The target is a DUF305 domain-containing protein from Hyphomicrobium.

Target sequence: MKRHIILSLPAIALATGLAWAEAHDHRHHGHEAHTEHDHGKAGDTKSEATRAYEAANARMHDGMNAALTGDADVDFMKGMIPHHQGAIDMAKIVLKYGKDAETRKLAEEIIAAQTKEIVLMKEWLATRGAE

Starting binder sequence: MSKEEMLKIKEEIREKLEKMKENSDNLPDEEFFEVFDLMDDLFFKLKVFKPSAVPKFKEVFMLFIGVFEKYIKKGIDLKPYIQKVIDKLDEVKI

A model of the two together, with the target as the first chain:
């Protein structure tokens, strides 16, 4: 059973597209396409990109709010994984909705670099039984 | 149970890598993201159920990230690099 459904875009230490989130969410706001309507405002409807950025932000903060152990090394690694996943999620959003070549190139570079770092951080935690 | 599931994920990764190799001059970003997701899933399961395979699978994962790095630079023939990922994946014993 996958525990990742809630946590941000579940377990995705990896750069997973919004489509994965849409397919897997059971517990949290895993669908990036969720629309919050503010009825009564004159045509003031958030775009899909805005909603996706808000969801990525919320998942990142939820993951970073995990209880601290008091060990600075462990707490750094545990907090940086959801932080990096949030950056990757936002990079995927700009790859889906953005049009500027420079931002898209930076987003790809962010995904490559931070995916490597997440792999290393998860391994560091696993060798210490810290998750 | 979990061995069978891990073997199925490994095979799915392999199939996607073969297709990526065949279509290497026309890959969308999303195909990389799908493989990243499968590799993360298998990596997690190996850490729990077959930790002896983790070092080799980490090598596979890092090689695949390297393919993506070459992909984003453009102009690099990805076929030999994708083949290296496939060959290393075939060395992983579940």
């Amino acid at each position: 059973m996958k525990r990742h459904i809630i946590l941000s875009l579940p377990a995705i230490a990896l750069a997973t597209g919004l489509a994965w989130a849409e397919a897997h969410d059971h517990r949290h706001h895993g669908h990036e396409a969720h629309t919050e309507h503010d009825h009564g405002k004159a045509g003031d409807t958030k775009s899909e990109a805005t909603r996706a950025y808000e969801a990525a932000n919320a998942r990142m903060h939820d993951g970073m709010n995990a209880a601290l152990t008091g060990d600075a090394d462990v707490d750094f690694m545990k907090g940086m994984i959801p932080h990096h996943q949030g950056a990757i999620d936002m990079a995927k959003i700009v790859l889906k909705y953005g049009k500027d070549a420079e931002t898209r190139k930076l987003a790809e570079e962010i995904i490559a670099a931070q995916t490597k770092e997440i792999v290393l951080m998860k391994e560091w935690l696993a060798t210490r039984g810290a998750e | 149970m979990s061995k069978e599931e891990m073997l199925k994920i490994k095979e799915e990764i392999r199939e996607k890598l073969e297709k990526m190799k065949e279509n290497s001059d026309n890959l969308p970003d999303e195909e990389f993201f799908e493989v990243f997701d499968l590799m993360d899933d298998l990596f997690f399961k190996l850490k729990v159920f077959k930790p002896s395979a983790v070092p080799k699978f980490k090598e596979v994962f890092m090689l695949f990230i390297g393919v993506f790095e070459k992909y984003i630079k453009k102009g690099i023939d990805l076929k030999p690099y994708i083949q290296k990922v496939i060959d290393k994946l075939d060395e992983v014993k579940i």

All structures and changes in binding described here are computed predictions, not measurements.

## Round 1: Phe68Tyr

In the model, Phe68Tyr seems to enhance affinity. On the binder's third helix, either ring rests against target Ile111 and Ala112. The pose shifts, but the added hydroxyl finds no new partner that would explain the gain. This variant becomes the current lead.

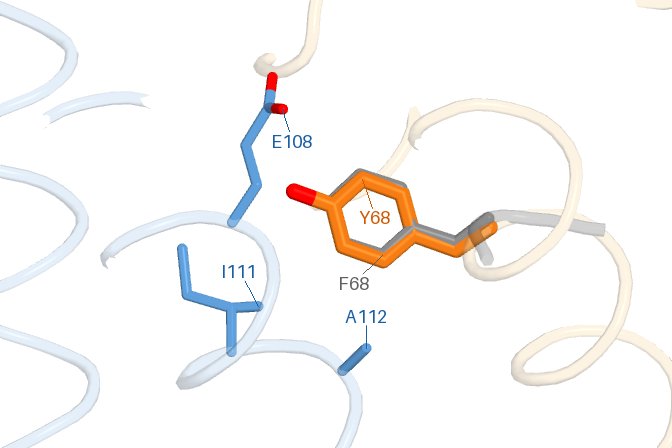
Phe68Tyr, with the old side chain in gray, the new one in orange and target Glu108, Ile111 and Ala112 in blue. Here and below, any dashes link polar atoms that lie close in one sampled model; the discussion ignores those that don't recur across predictions.

## Round 2: Phe33Val

The predicted effect of Phe33Val on affinity is detrimental. From the binder's second helix, phenylalanine spans target Lys92, Leu95 and Ile111, whereas valine reaches only Lys92. The pose shifts, separating binder Phe36 from target Thr115 and binder Asp40 from target Lys122. Valine is probably too small for this patch, and Phe33 stays.

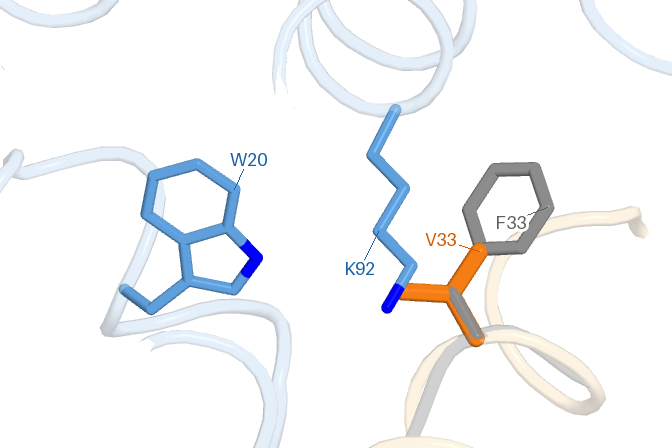
Phe33Val beside target Trp20 and Lys92, with the old binder laid onto the new pose.

## Round 3: Lys47Met

Under Lys47Met, the interface is expected to become neither stronger nor weaker. This second-helix position keeps its contact with target Ala126 but gives up a salt bridge to Glu131, suggesting that the bridge contributes little. The current lead is unchanged.

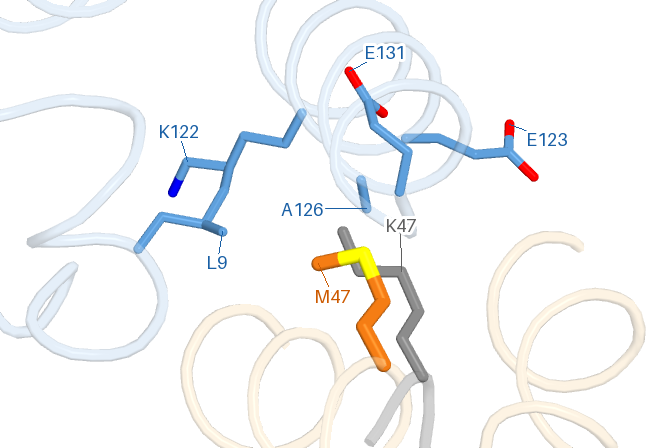
Lys47Met near target Lys122, Glu123, Ala126 and Glu131.

## Round 4: Ile65Val

Ile65Val seems to diminish predicted affinity. On the third helix, isoleucine lies against target Thr115 and Lys116; valine, one carbon smaller, retains only Lys116 in a shifted pose. Looser packing is a plausible cause, and isoleucine is kept.

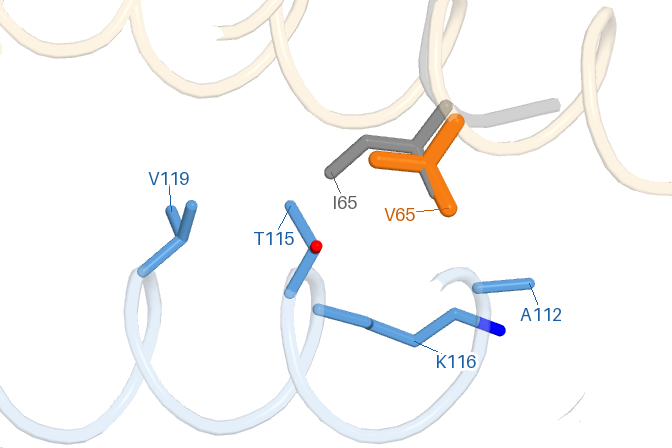
Ile65Val among target Ala112, Thr115, Lys116 and Val119.

## Round 5: Phe61Tyr

No effect on affinity is expected from Phe61Tyr. This third-helix ring adds target Thr115 to its contact with Val119, but the shifted binder loses the salt bridges from its Asp40 and Lys58 to target Lys122 and Glu123. Gains and losses may cancel, and the substitution is not adopted.

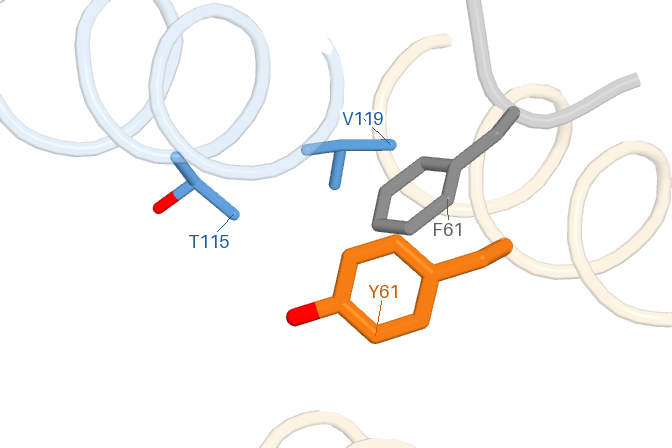
Phe61Tyr with target Thr115 and Val119.

## Round 6: Phe33Ile + Ile65Glu

Under Phe33Ile + Ile65Glu, the interface is predicted to become far weaker. The variant cannot be placed reliably, so its contacts are unknown. Removing the ring that meets target Lys92, Leu95 and Ile111 could be costly, as could putting a charge into the packing against Thr115 and Lys116. Both substitutions are discarded.

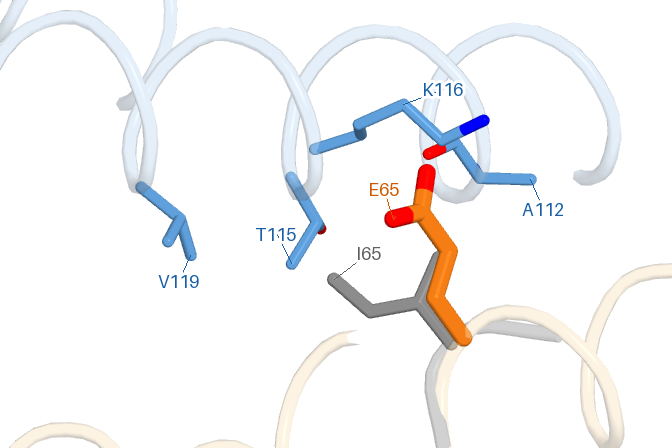
Ile65Glu laid onto the earlier pose, near target Ala112, Thr115, Lys116 and Val119.

## Round 7: Phe44Asp

Phe44Asp appears to enhance computed affinity. The phenylalanine, on the second helix, has no consistent partner on the target, whereas aspartate forms a salt bridge with target Lys122. The gain probably comes from a second acid joining binder Asp40 around this positive charge. Asp44 enters the current lead.

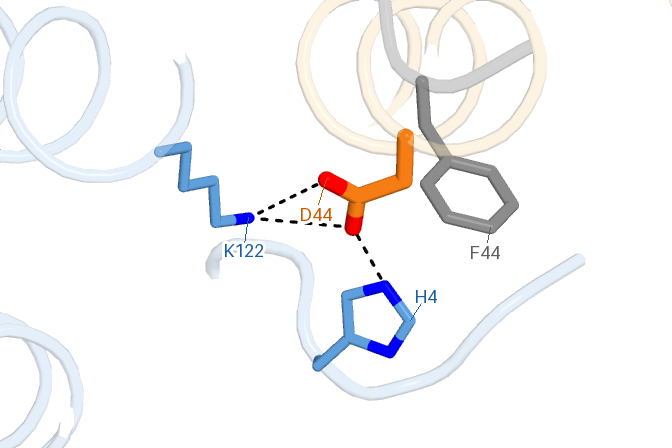
Phe44Asp with target His4 and Lys122.

## Round 8: Phe33Glu + Asp44Arg

The predicted effect of Phe33Glu + Asp44Arg on affinity is severely detrimental. No dependable structure of the complex emerges. Glutamate replaces a nonpolar ring beside target Lys92 and Ile111, while arginine may repel target Lys122, which aspartate attracts. Their shares of the loss cannot be separated, and neither is kept.

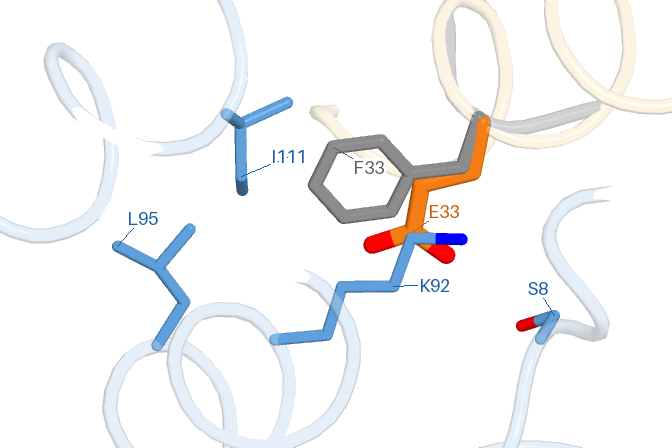
Phe33Glu superimposed on the earlier pose, near target Lys92, Leu95 and Ile111.

## Round 9: Phe33Met + Ile72His

With Phe33Met + Ile72His, the modelled interface becomes much weaker. Methionine still reaches target Lys92 and Ile111. On the third helix, histidine gains a hydrogen bond to target Glu108 but loses isoleucine's contact with Glu109. These modest differences do not explain so large a loss. The current lead stands.

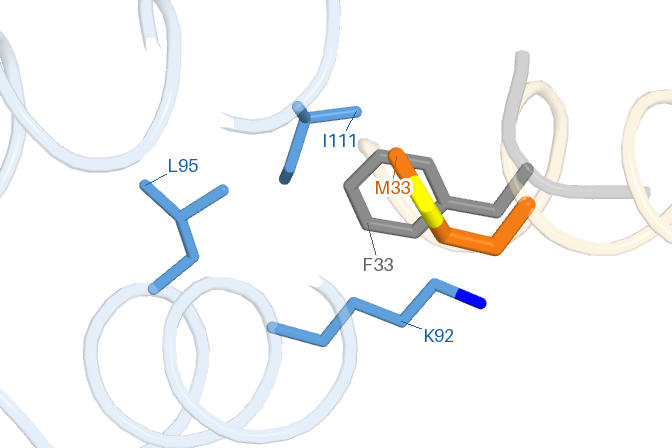
Phe33Met beside target Lys92, Leu95 and Ile111.

## Round 10: Asp40Gly + Ile65Val

Asp40Gly + Ile65Val seems to diminish predicted affinity sharply. Glycine removes a salt bridge to target Lys122 and may destabilize the binder's second helix. Valine, already unfavorable alone, again loses target Thr115, although it now touches Ala112. The two costs may add together, and the pair is dropped.

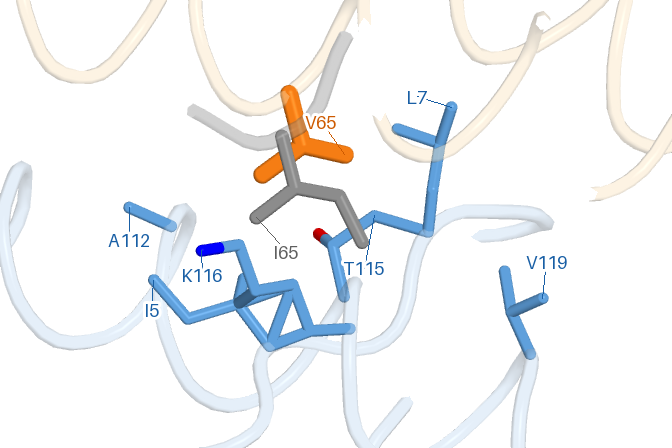
Ile65Val with target Ala112, Thr115, Lys116 and Val119.

## Round 11: Met62Leu

Met62Leu has no appreciable predicted effect on affinity. Methionine extends from the third helix across target Lys116, Val119 and Leu120, while leucine only grazes the first two. Close packing here therefore looks dispensable, but the current lead retains methionine.

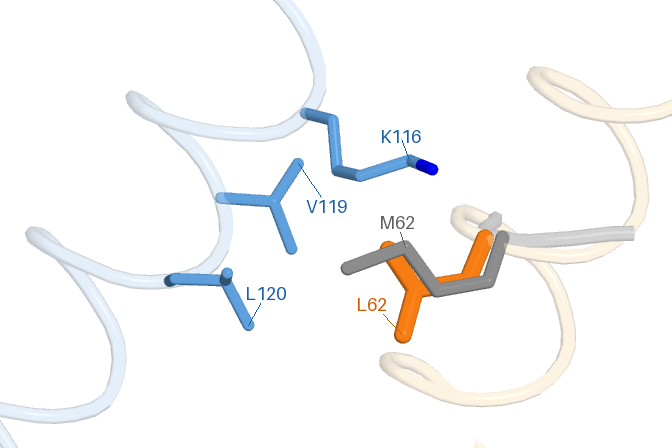
Met62Leu opposite target Lys116, Val119 and Leu120.

## Round 12: Leu38Met + Lys47Met

Under Leu38Met + Lys47Met, the interface is expected to become stronger. Binder position 38, on the second helix, has no lasting target contact with either side chain, and position 47 meets target Lys122 and Ala126 as before, though the pose shifts. Removing a positive charge near Lys122 might help, but Lys47Met alone is neutral in the earlier background of round 3, so the cause remains unresolved. Both substitutions are carried forward.

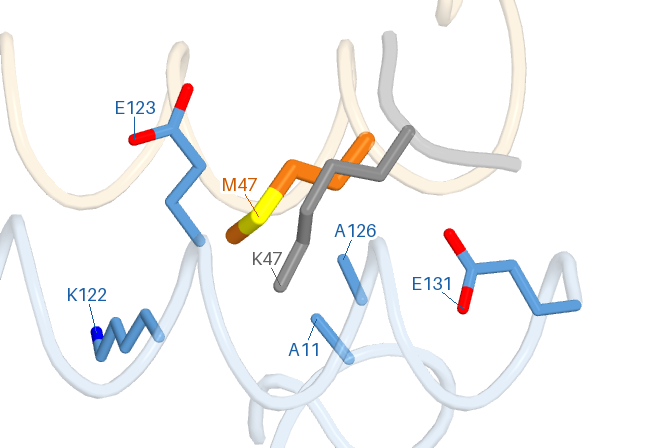
Lys47Met among target Lys122, Glu123, Ala126 and Glu131.

## Round 13: Lys58Leu + Tyr68Phe

Lys58Leu + Tyr68Phe appears to diminish modelled affinity greatly. Binder position 58, on the third helix, loses its salt bridge to target Glu123, and the binder docks differently. Leu58 now lies against target Ala112 and Thr115, while Phe68 leaves target Ile111 and Ala112 to brush Leu95, Lys96 and Arg104. Either substitution could contribute, and both are rejected.

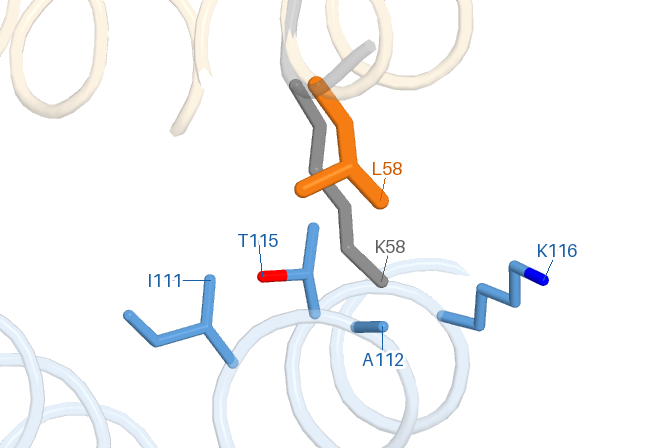
Lys58Leu near target Ile111, Ala112, Thr115 and Lys116, with the old binder laid onto the new pose.

## Round 14: Phe43Gln

The computed effect of Phe43Gln on affinity is detrimental. This second-helix ring covers target Val119 and Lys122. Glutamine keeps the Lys122 contact but exchanges the packing against Val119 for a hydrogen bond to its backbone, which apparently does not repay the lost nonpolar contact. Phe43 remains.

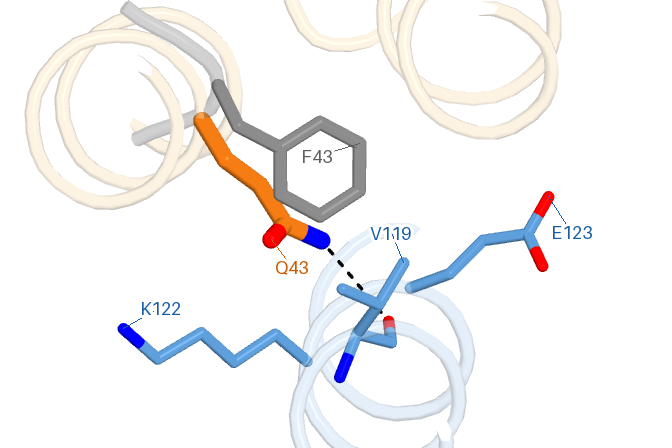
Phe43Gln beside target Val119, Lys122 and Glu123.

## Round 15: Phe33Glu + Asp44Glu

Under Phe33Glu + Asp44Glu, the predicted interface becomes far weaker. Binder Glu44 preserves the salt bridge to target Lys122, whereas Glu33 keeps target Lys92 but loses Ile111. Position 33 is thus the likelier cause, although the pair does not isolate it. Neither substitution is retained.

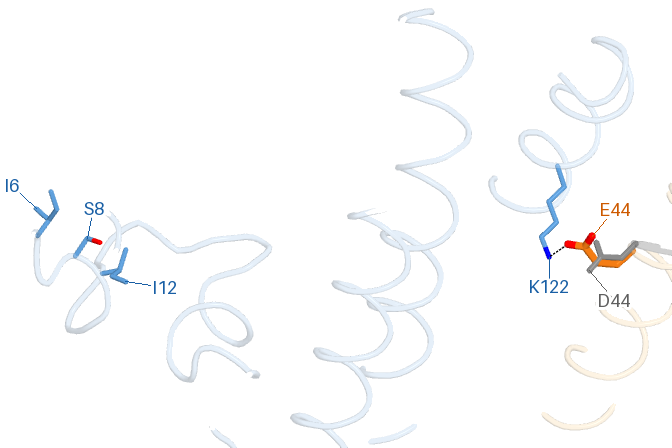
Asp44Glu with target Ile6, Ser8, Ile12 and Lys122.

## Round 16: Lys58Ala

Lys58Ala seems to diminish computed affinity drastically. Lysine both leans on target Glu123 and pairs with its charge; alanine does neither, and ends up skimming target Ile111 and Thr115 in a different pose. Since the bridge disappears without net cost in round 5, the long side chain may matter as well as its charge. Lys58 stays.

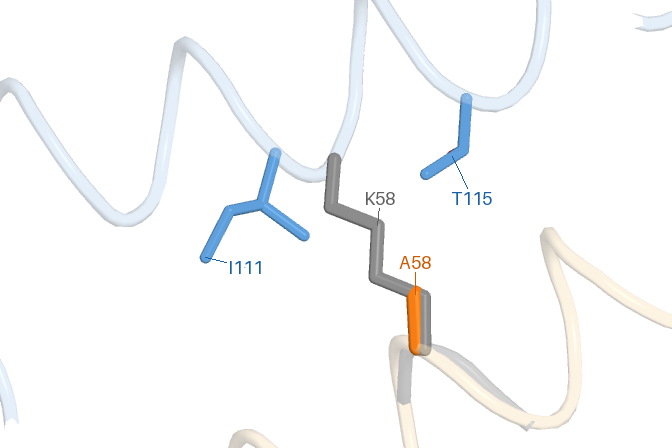
Lys58Ala near target Ile111 and Thr115, with the old binder superimposed on the new pose.

## Round 17: Asp29Tyr + Met47Ile

The expected effect of Asp29Tyr + Met47Ile on affinity is beneficial. On the second helix, Asp29 sits near the like charge of target Glu108, whereas tyrosine hydrogen-bonds to that glutamate and rests against it and Leu95. In the shifted pose, binder Tyr68 also bonds to the Glu108 backbone. Ile47 keeps methionine's contacts with target Lys122 and Ala126, so the contacts point to Tyr29 without proving it responsible. Both join the current lead.

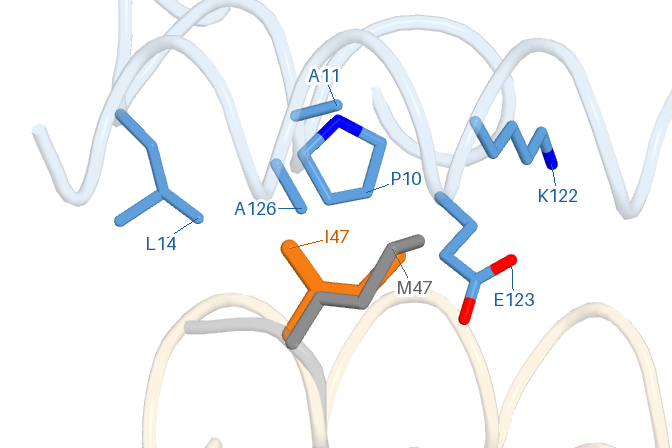
Met47Ile near target Lys122, Glu123 and Ala126.

## Round 18: Asp41Glu + Met62Leu

With Asp41Glu + Met62Leu, the modelled interface becomes neither stronger nor weaker. Neither acid at second-helix position 41 engages the target steadily. Leu62 gives up target Val119 and Leu120 and only just reaches Lys116, again suggesting a tolerant position. The pair is not adopted.

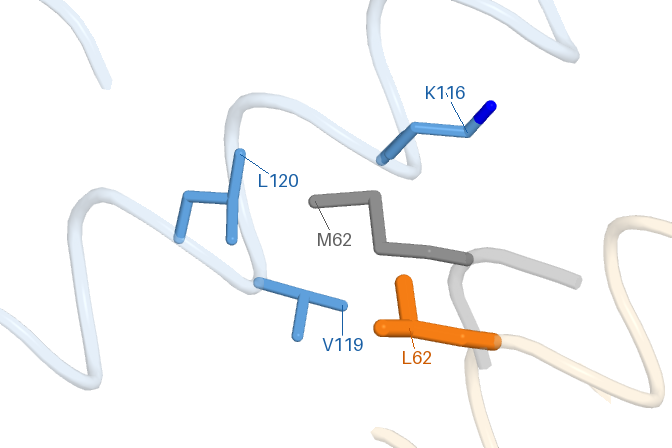
Met62Leu with target Lys116, Val119 and Leu120.

## Round 19: Asp40Gln + Val48Ala

Asp40Gln + Val48Ala seems to leave predicted affinity intact. Glutamine replaces the salt bridge to target Lys122 with a hydrogen bond, and second-helix position 48 has no regular target partner before or after. The hydrogen bond may suffice, perhaps aided by a new bridge from binder Lys74 to target Glu108. The current lead is unchanged.

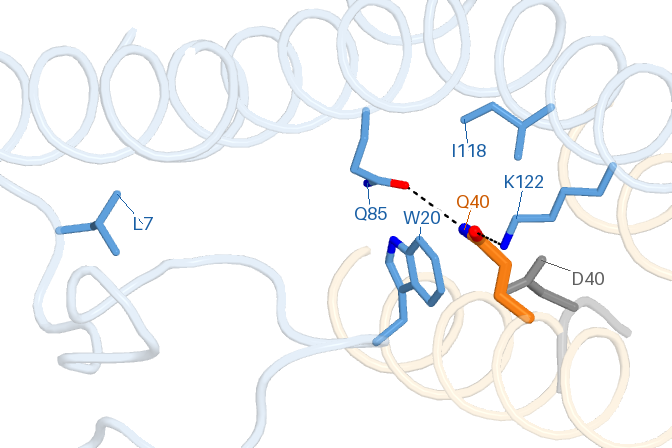
Asp40Gln near target Gln85, Ile118 and Lys122.

## The resulting design and the target's preferences

The best design is that of round 17. It differs from the start by Asp29Tyr + Leu38Met + Phe44Asp + Lys47Ile + Phe68Tyr and is predicted to bind far better, with a confidently modelled interface.

Final binder sequence: MSKEEMLKIKEEIREKLEKMKENSDNLPYEEFFEVFDMMDDLFDKLIVFKPSAVPKFKEVFMLFIGVYEKYIKKGIDLKPYIQKVIDKLDEVKI

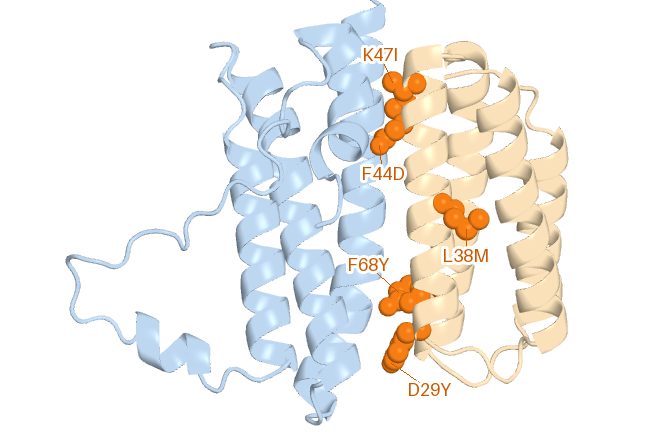
The final complex, with the target in pale blue, the binder in pale orange and the side chains that differ from the start as orange spheres.

The predictions favor a binder that lays large nonpolar side chains along target Ile111, Ala112, Thr115 and Val119. Binder Phe33, Phe43 and Ile65 have the clearest support, since a single smaller or more polar replacement at each lowers predicted affinity. Phe36 and Phe61 complete this surface, and tyrosine is preferred to phenylalanine at position 68.

Around this core, the predictions favor partners for the target's charges: lysine at binder position 58 for Glu123, and an acid at 44 with aspartate or possibly glutamine at 40 for Lys122. Tyrosine at 29, facing target Glu108, and a nonpolar residue at 47 are favored too, though only as parts of paired substitutions. Binder Asp37 and Glu69 bridge to target Lys92 and Lys116, but their contributions are untested.

Binder positions 41, 48, 61 and 62 tolerate the conservative changes tried. The predictions argue against shrinking the core side chains or making them polar or charged, and against shortening Lys58. On the evidence of pairs alone, they also discourage glycine at 40, arginine at 44 and histidine at 72.